User: The target is a DUF3598 domain-containing protein from Alphaproteobacteria, or possibly one domain of it.

Its sequence is: MADAPDIMAVCRPHVGLWRGRYRHFDTDGVLVDDHASEIINAFPESGPYAYVQTSRFLWDDGRAEEHVFPGVLRENRLHWSTERLNGTAFTTADAPHALFLRFARVDLPGIAILEMIELDEAQGIRMRSWQWRRDGVPFRRTLVDERRISR

The starting binder, a 66-residue minibinder, is: MTLERIFEKMYQIAKVFGGLDPKQTEKLLKAFFSDEVLEKIAKENGLKNIKELAKYLAKEIKKRLE

The two are predicted to dock like this:
């Protein structure tokens, strides 16, 4: 019986600056929001966090958001507890190269997201998919496509 | 760990964020470094505490971005 892959080993290739686009769709497949993204994934050298993502979202009208997601490594999972997100990342032997996340939007009551991330390291591409739920009911999907700018 | 190394880390994030204010800077410092490291660096550079280190770095980063 295979154990879940070491999450830090799965995360390590995701290091660096990534630039991409988030596209959000409703249950009828209609695009309801989209924006550019710049993501830095990093591994702190000291302190309590094993992995930090910083995110900038930029909409075409100039609106921007900046977020920091420091994660604590515990029992082969990453855990976040922030003002915006509470959640965990995990791996499974059934999809050993994929990274999975489950998180709640603390700032949006009842909203939870399941995310899957795949990496094509040779092409420097990250492909991410979100399934949104409101009070347990699916209502939105998000597709994220990102390209590596630097390590 | 040196002040210069911490500055460069914060500066790279600031370029992406389009700047950093002192609150953002303190949050990021605590995400990337232990309090012990940050307190040591502050003291070595004549700064009272982590908050003052964050203010100093935010100011210096703003100068570099200009």
């Amino acid at each position: 019986m295979a154990d879940a892959p070491d999450i830090m080993a799965v995360c390590r290739p995701h290091v660096g600056l990534w630039r991409g686009r988030y596209r959000h769709f409703d249950t009828d497949g209609v695009l309801v929001d989209d924006h550019a993204s710049e993501i830095i994934n990093a591994f702190p050298e000291s302190g309590p966090y094993a992995y930090v993502q910083t995110s900038r979202f930029l909409w075409d009208d100039g609106r921007a958001e900046e977020h920091v997601f420091p994660g604590v490594l515990r029992e082969n999972r990453l855990h976040w507890s922030t003002e915006r997100l509470n959640g965990t990342a995990f791996t499974t032997a059934d999809a050993p190269h994929a990274l999975f996340l489950r998180f709640a939007r603390v700032d949006l009551p009842g909203i939870a997201i399941l995310e899957m991330i795949e990496l094509d390291e040779a092409q420097g591409i990250r492909m991410r998919s979100w399934q949104w739920r409101r009070d347990g009911v699916p209502f939105r999907r998000t597709l994220v496509d990102e390209r590596r700018i630097s390590r | 760990m040196t002040l210069e190394r911490i500055f460069e880390k914060m500066y790279q994030i600031a370029k992406v964020f389009g700047g950093l204010d002192p609150k953002q800077t303190e949050k990021l410092l605590k995400a990337f470094f232990s309090d012990e490291v940050l307190e040591k660096i502050a003291k070595e550079n004549g700064l009272k505490n982590i908050k003052e280190l964050a203010k100093y770095l935010a100011k210096e980063i703003k100068k570099r971005l200009e």

What is the site like?

Expert: It is a face of target strands, mixing nonpolar Ile40, Val52 and Val68 with polar Thr54, Arg56 and Glu66, beside a loop carrying Glu45 and Ser46. The binder lays its first two helices across it. All structures and binding outcomes here come from computation rather than measurement.

User: Call the best binder so far the baseline. What does changing its isoleucine 13 to serine do?

Expert: This candidate scores far below the start. Ile13, in the first helix, only grazes the target's Ile40, yet with serine there is no reliable placement of the binder. So light a contact does not explain the loss by itself.

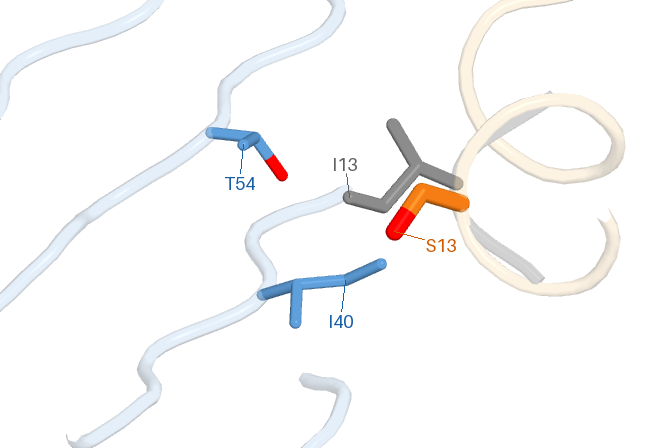
Isoleucine 13 to serine, overlaid on the earlier pose near Ile40 and Thr54, with the old side chain gray, the new one orange and target residues blue. The close-ups each come from a single predicted structure, whose polar contacts are dashed; the text follows the consensus of the predictions, so the two can differ.

User: What about glutamine 24 to methionine?

Expert: The modelled interface improves greatly, making this the baseline. In the second helix, Gln24 hardly reaches the target's Glu66, whereas methionine rests against both Glu66 and Val68. A flexible nonpolar chain probably suits that surface. Elsewhere, the binder's Lys9 gains a salt bridge to target Glu45.

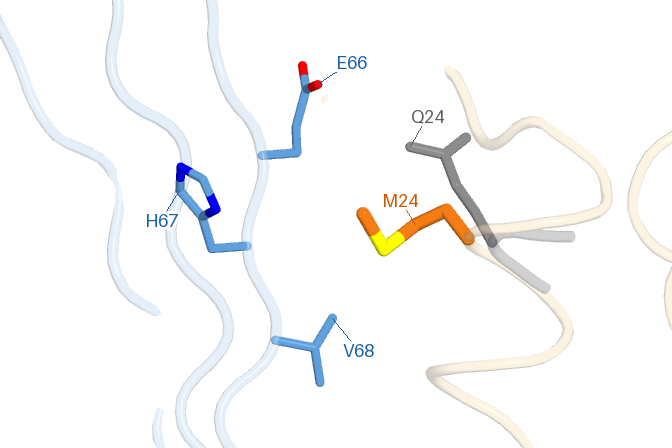
Glutamine 24 to methionine, beside target Glu66, His67 and Val68.

User: And phenylalanine 17 to aspartate?

Expert: It is predicted to be very harmful. Phe17, in the first helix, lies against the target's Thr54, Ser55 and Arg56. Aspartate leaves no convincing bound arrangement, plausibly because a short charged group cannot replace the ring's broad surface.

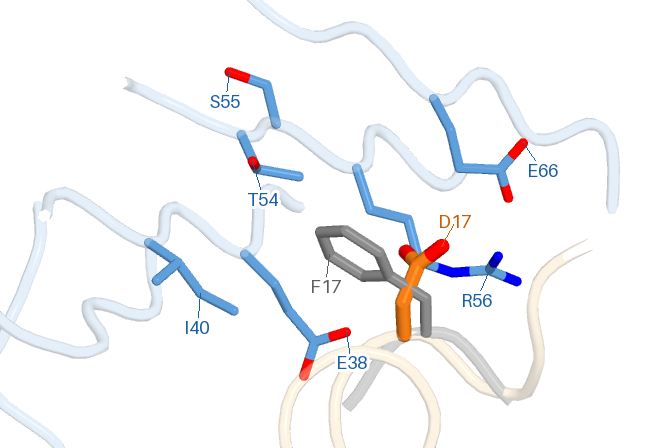
Phenylalanine 17 to aspartate, overlaid on the earlier pose near target Thr54, Ser55 and Arg56.

User: How does leucine 28 to asparagine fare?

Expert: It scores far below the baseline. Leu28, in the second helix, contacts the target's Val68, and with asparagine the binder's position becomes uncertain. This baseline may depend on that nonpolar contact.

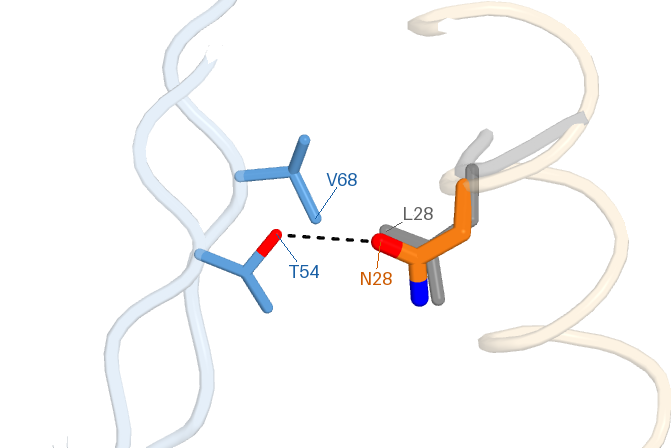
Leucine 28 to asparagine, near target Thr54 and Val68.

User: What happens with phenylalanine 32 to histidine?

Expert: The change is predicted to be harmless, but brings no gain and is not kept. This second-helix residue loses its packing against the target's Ala42, Pro44 and Val52, while its backbone hydrogen bonds to Glu45 and Ser46 survive. Those bonds may matter more than the ring's identity.

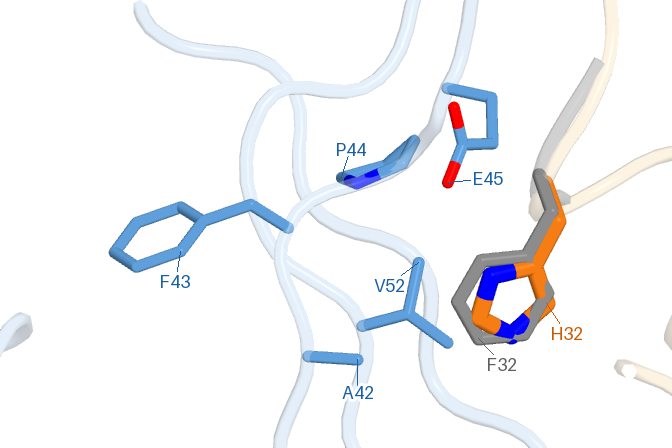
Phenylalanine 32 to histidine, beside target Ala42, Pro44, Glu45 and Val52.

User: And lysine 27 to glutamate?

Expert: This candidate is predicted to bind much more weakly. Lys27, in the second helix, forms a salt bridge with the target's Glu83. Glutamate forfeits it, merely brushes target Val68, and may be repelled by the acidic surroundings.

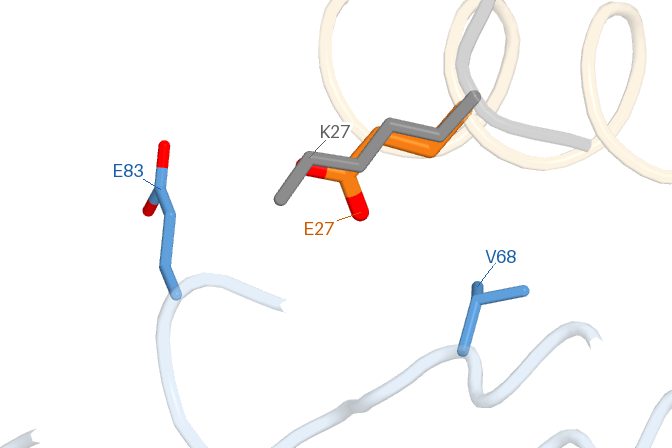
Lysine 27 to glutamate, near target Val68 and Glu83.

User: What does serine 34 to glycine do?

Expert: It is predicted to be helpful and joins Met24 in the baseline. Ser34, in the loop after the second helix, touches and hydrogen-bonds to the target's Ser46. Glycine only skims that target loop, but the binder's neighboring Phe33 gains backbone hydrogen bonds to Ser46 and Gly47. Glycine's flexibility may allow this fit.

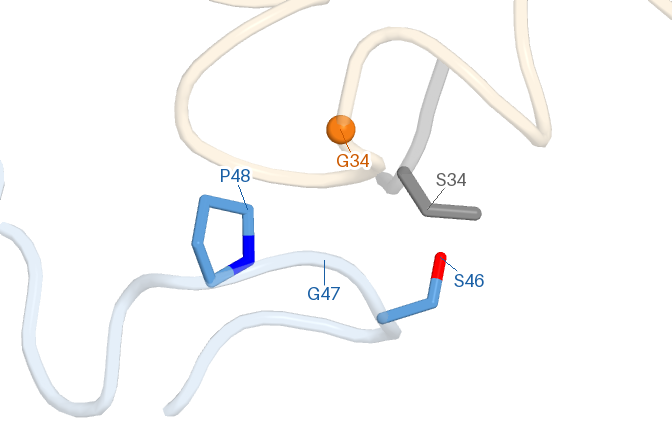
Serine 34 to glycine, beside target Ser46, Gly47 and Pro48.

User: What about leucine 28 to asparagine on this baseline?

Expert: Here it scores above the baseline and is carried forward. Leucine's packing against the target's Thr54 and Val68 gives way to a hydrogen bond with Thr54, which the binder's Ile13 now also contacts. Only Gly34 distinguishes this from the earlier asparagine candidate, so the altered loop may position the amide to find a partner.

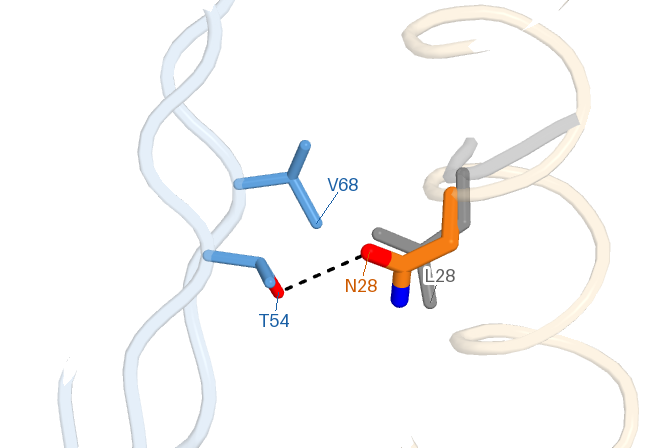
Leucine 28 to asparagine, with target Thr54 and Val68.

User: And phenylalanine 33 to aspartate?

Expert: The modelled interface deteriorates sharply. Phe33 ends the second helix, leaning on the target's Glu45 while bonding through the backbone to Ser46 and Gly47. Aspartate yields no dependable complex, perhaps because it removes the ring and puts negative charge beside that glutamate.

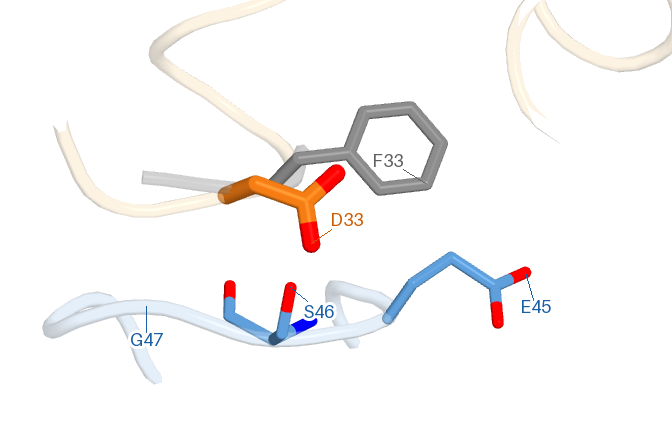
Phenylalanine 33 to aspartate, overlaid on the earlier pose near target Glu45, Ser46 and Gly47.

User: How about phenylalanine 17 to glycine?

Expert: That is computed to be highly unfavorable. Phe17 now spans the target's Glu38, Ile40, Thr54, Ser55 and Arg56. Glycine has no side chain to cover them and may also loosen the helix; the binder cannot be placed with confidence.

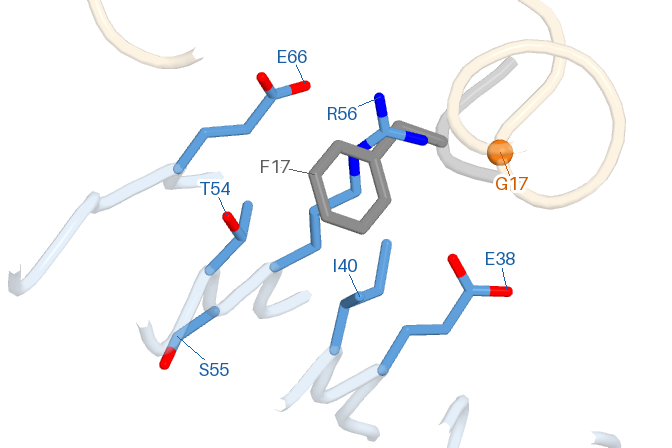
Phenylalanine 17 to glycine, near target Glu38, Ile40, Thr54 and Arg56.

User: What comes of methionine 24 to phenylalanine?

Expert: It scores about level with the baseline, so methionine stays. The ring keeps contact with the target's Glu66 and His67 and adds Val68. That gain may be offset as the first helix loses some packing and the binder's Asp21 approaches the like-charged target Glu66.

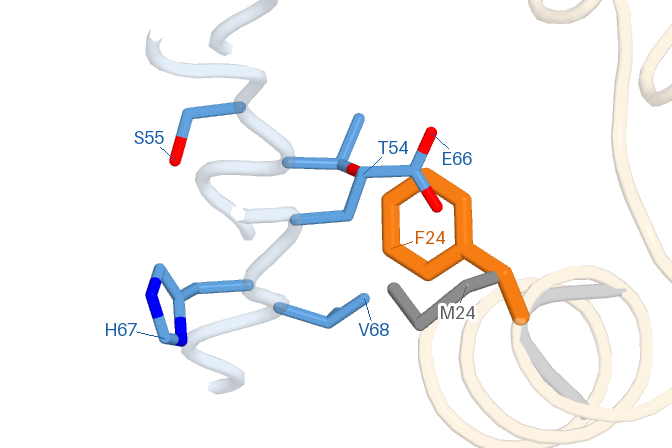
Methionine 24 to phenylalanine, beside target Glu66, His67 and Val68.

User: And lysine 27 to glutamate on this baseline?

Expert: Again it is predicted to be very harmful. Lys27 now rests against the target's Val68, and glutamate leaves the docking unresolved. With no salt bridge to lose this time, lost packing or repulsion from the acidic site is a likelier cause.

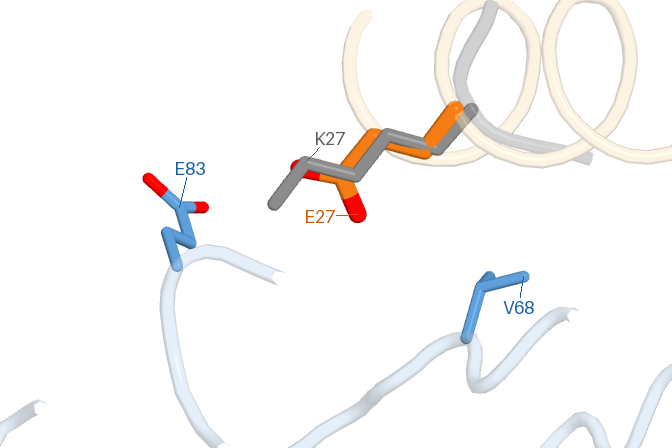
Lysine 27 to glutamate, with target Val68 and Glu83.

User: What does isoleucine 13 to glutamate do?

Expert: The candidate is predicted to bind far more weakly. Ile13 sits against the target's Ile40 and Thr54, while glutamate gives no trustworthy arrangement. Together with the serine result, this suggests a need for nonpolar bulk here.

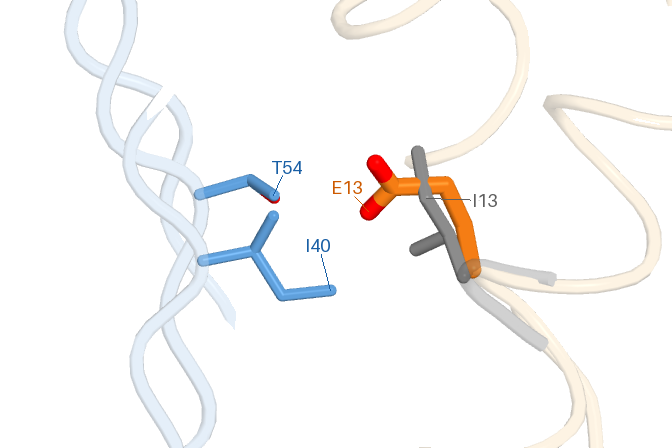
Isoleucine 13 to glutamate, overlaid on the earlier pose near target Ile40 and Thr54.

User: And glycine 34 to arginine?

Expert: It scores far below the baseline. Gly34 lightly touches the target's Ser46, Gly47 and Pro48, and with arginine no clear binding position emerges. A long side chain may crowd this loop or restrict the backbone.

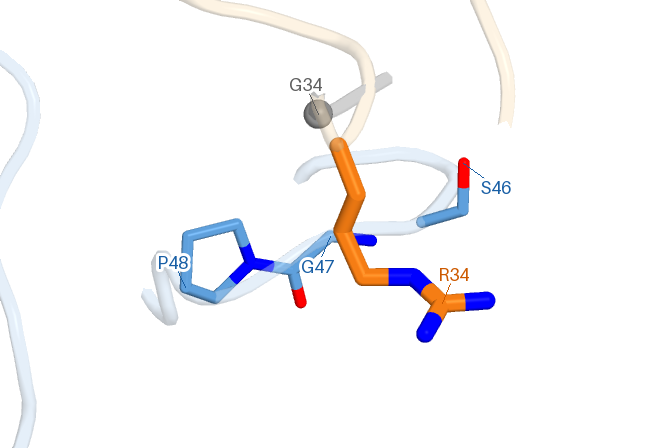
Glycine 34 to arginine, overlaid on the earlier pose near target Ser46, Gly47 and Pro48.

User: How does phenylalanine 17 to threonine fare?

Expert: The modelled interface deteriorates greatly. Threonine contacts the target's Thr54 and makes a backbone hydrogen bond to Arg56, but loses the ring's packing against Glu38, Ile40, Ser55 and Arg56. It appears too small for the patch.

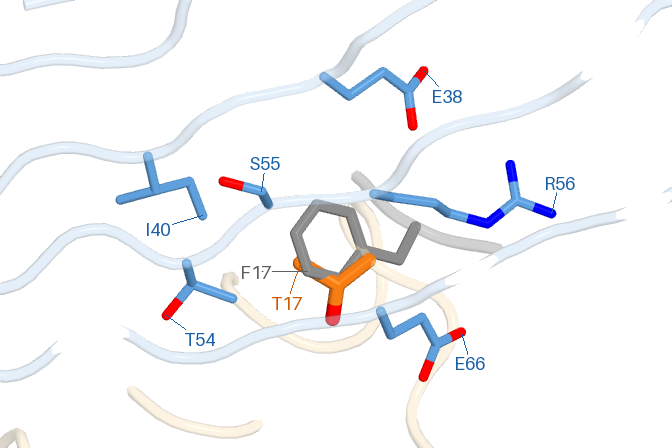
Phenylalanine 17 to threonine, near target Glu38, Ile40, Thr54 and Arg56.

User: What about valine 16 to isoleucine?

Expert: It is computed to be neutral, and valine stays. In the first helix, Val16 meets the target's Leu17, Glu38 and Ile40. Isoleucine keeps the nonpolar partners, Leu17 and Ile40, which seems sufficient.

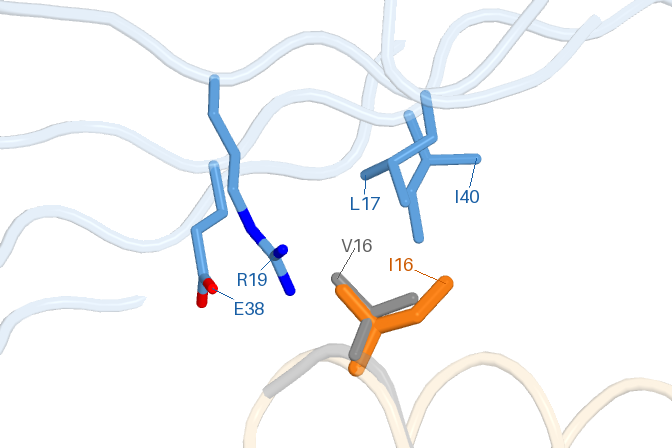
Valine 16 to isoleucine, beside target Leu17, Glu38 and Ile40.

User: And phenylalanine 17 to isoleucine?

Expert: This change is computed to be strongly unfavorable. Of the target residues under the ring, isoleucine retains only Arg56, through packing and a backbone hydrogen bond. Being nonpolar seems insufficient without the ring's reach and flat shape.

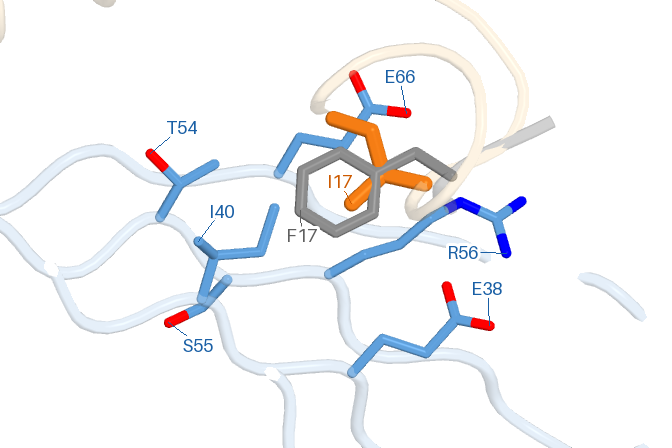
Phenylalanine 17 to isoleucine, near target Ile40, Thr54 and Arg56.

User: What happens with arginine 5 to glutamate?

Expert: The candidate is predicted to bind more weakly. Arg5, early in the first helix, forms a salt bridge with the target's Glu45. Glutamate makes no lasting contact, as expected of like charges, and the binder's Phe32 also loses its backbone bonds to the target loop.

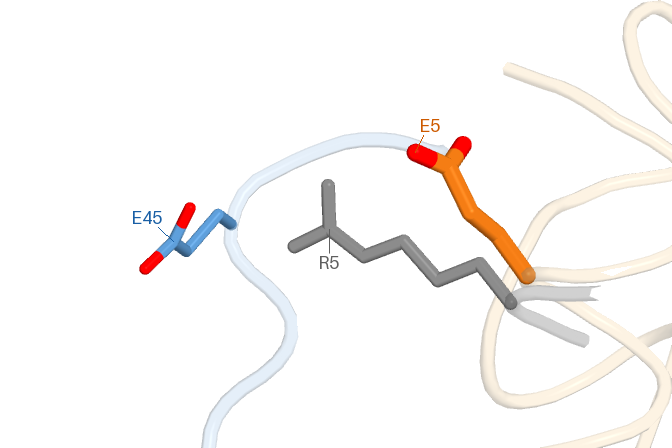
Arginine 5 to glutamate, near target Glu45.

User: Which design is best overall?

Expert: The one combining glutamine 24 to methionine, serine 34 to glycine and leucine 28 to asparagine. It scores far above the start, with a confidently predicted interface.

Its sequence is: MTLERIFEKMYQIAKVFGGLDPKMTEKNLKAFFGDEVLEKIAKENGLKNIKELAKYLAKEIKKRLE

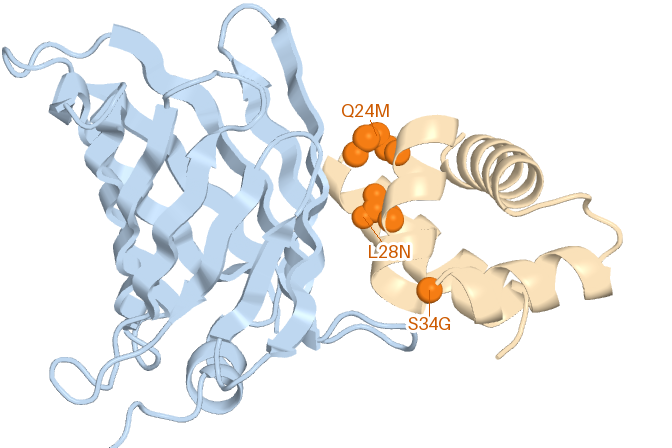
The final complex, with the target pale blue, the binder pale orange and side chains that differ from the start as orange spheres.

User: What does this target want from a binder?

Expert: The predictions favor nonpolar coverage of the target's strands around Ile40 and Thr54, supplied by the binder's Ile13, valine or isoleucine at 16, and especially the ring of Phe17. Methionine or phenylalanine at 24 suits target Glu66 and His67. Positive Arg5 and Lys27 appear to complement the acidic site.

At the target's loop, they favor backbone hydrogen bonds from binder positions 32 and 33, with phenylalanine or histidine at 32, phenylalanine at 33 and glycine at 34. With that glycine present, Asn28 is favored and bonds to target Thr54.

They argue against acidic residues at binder positions 5, 13, 17, 27 and 33, serine at 13, smaller side chains at 17, arginine at 34, and asparagine at 28 while serine remains at 34.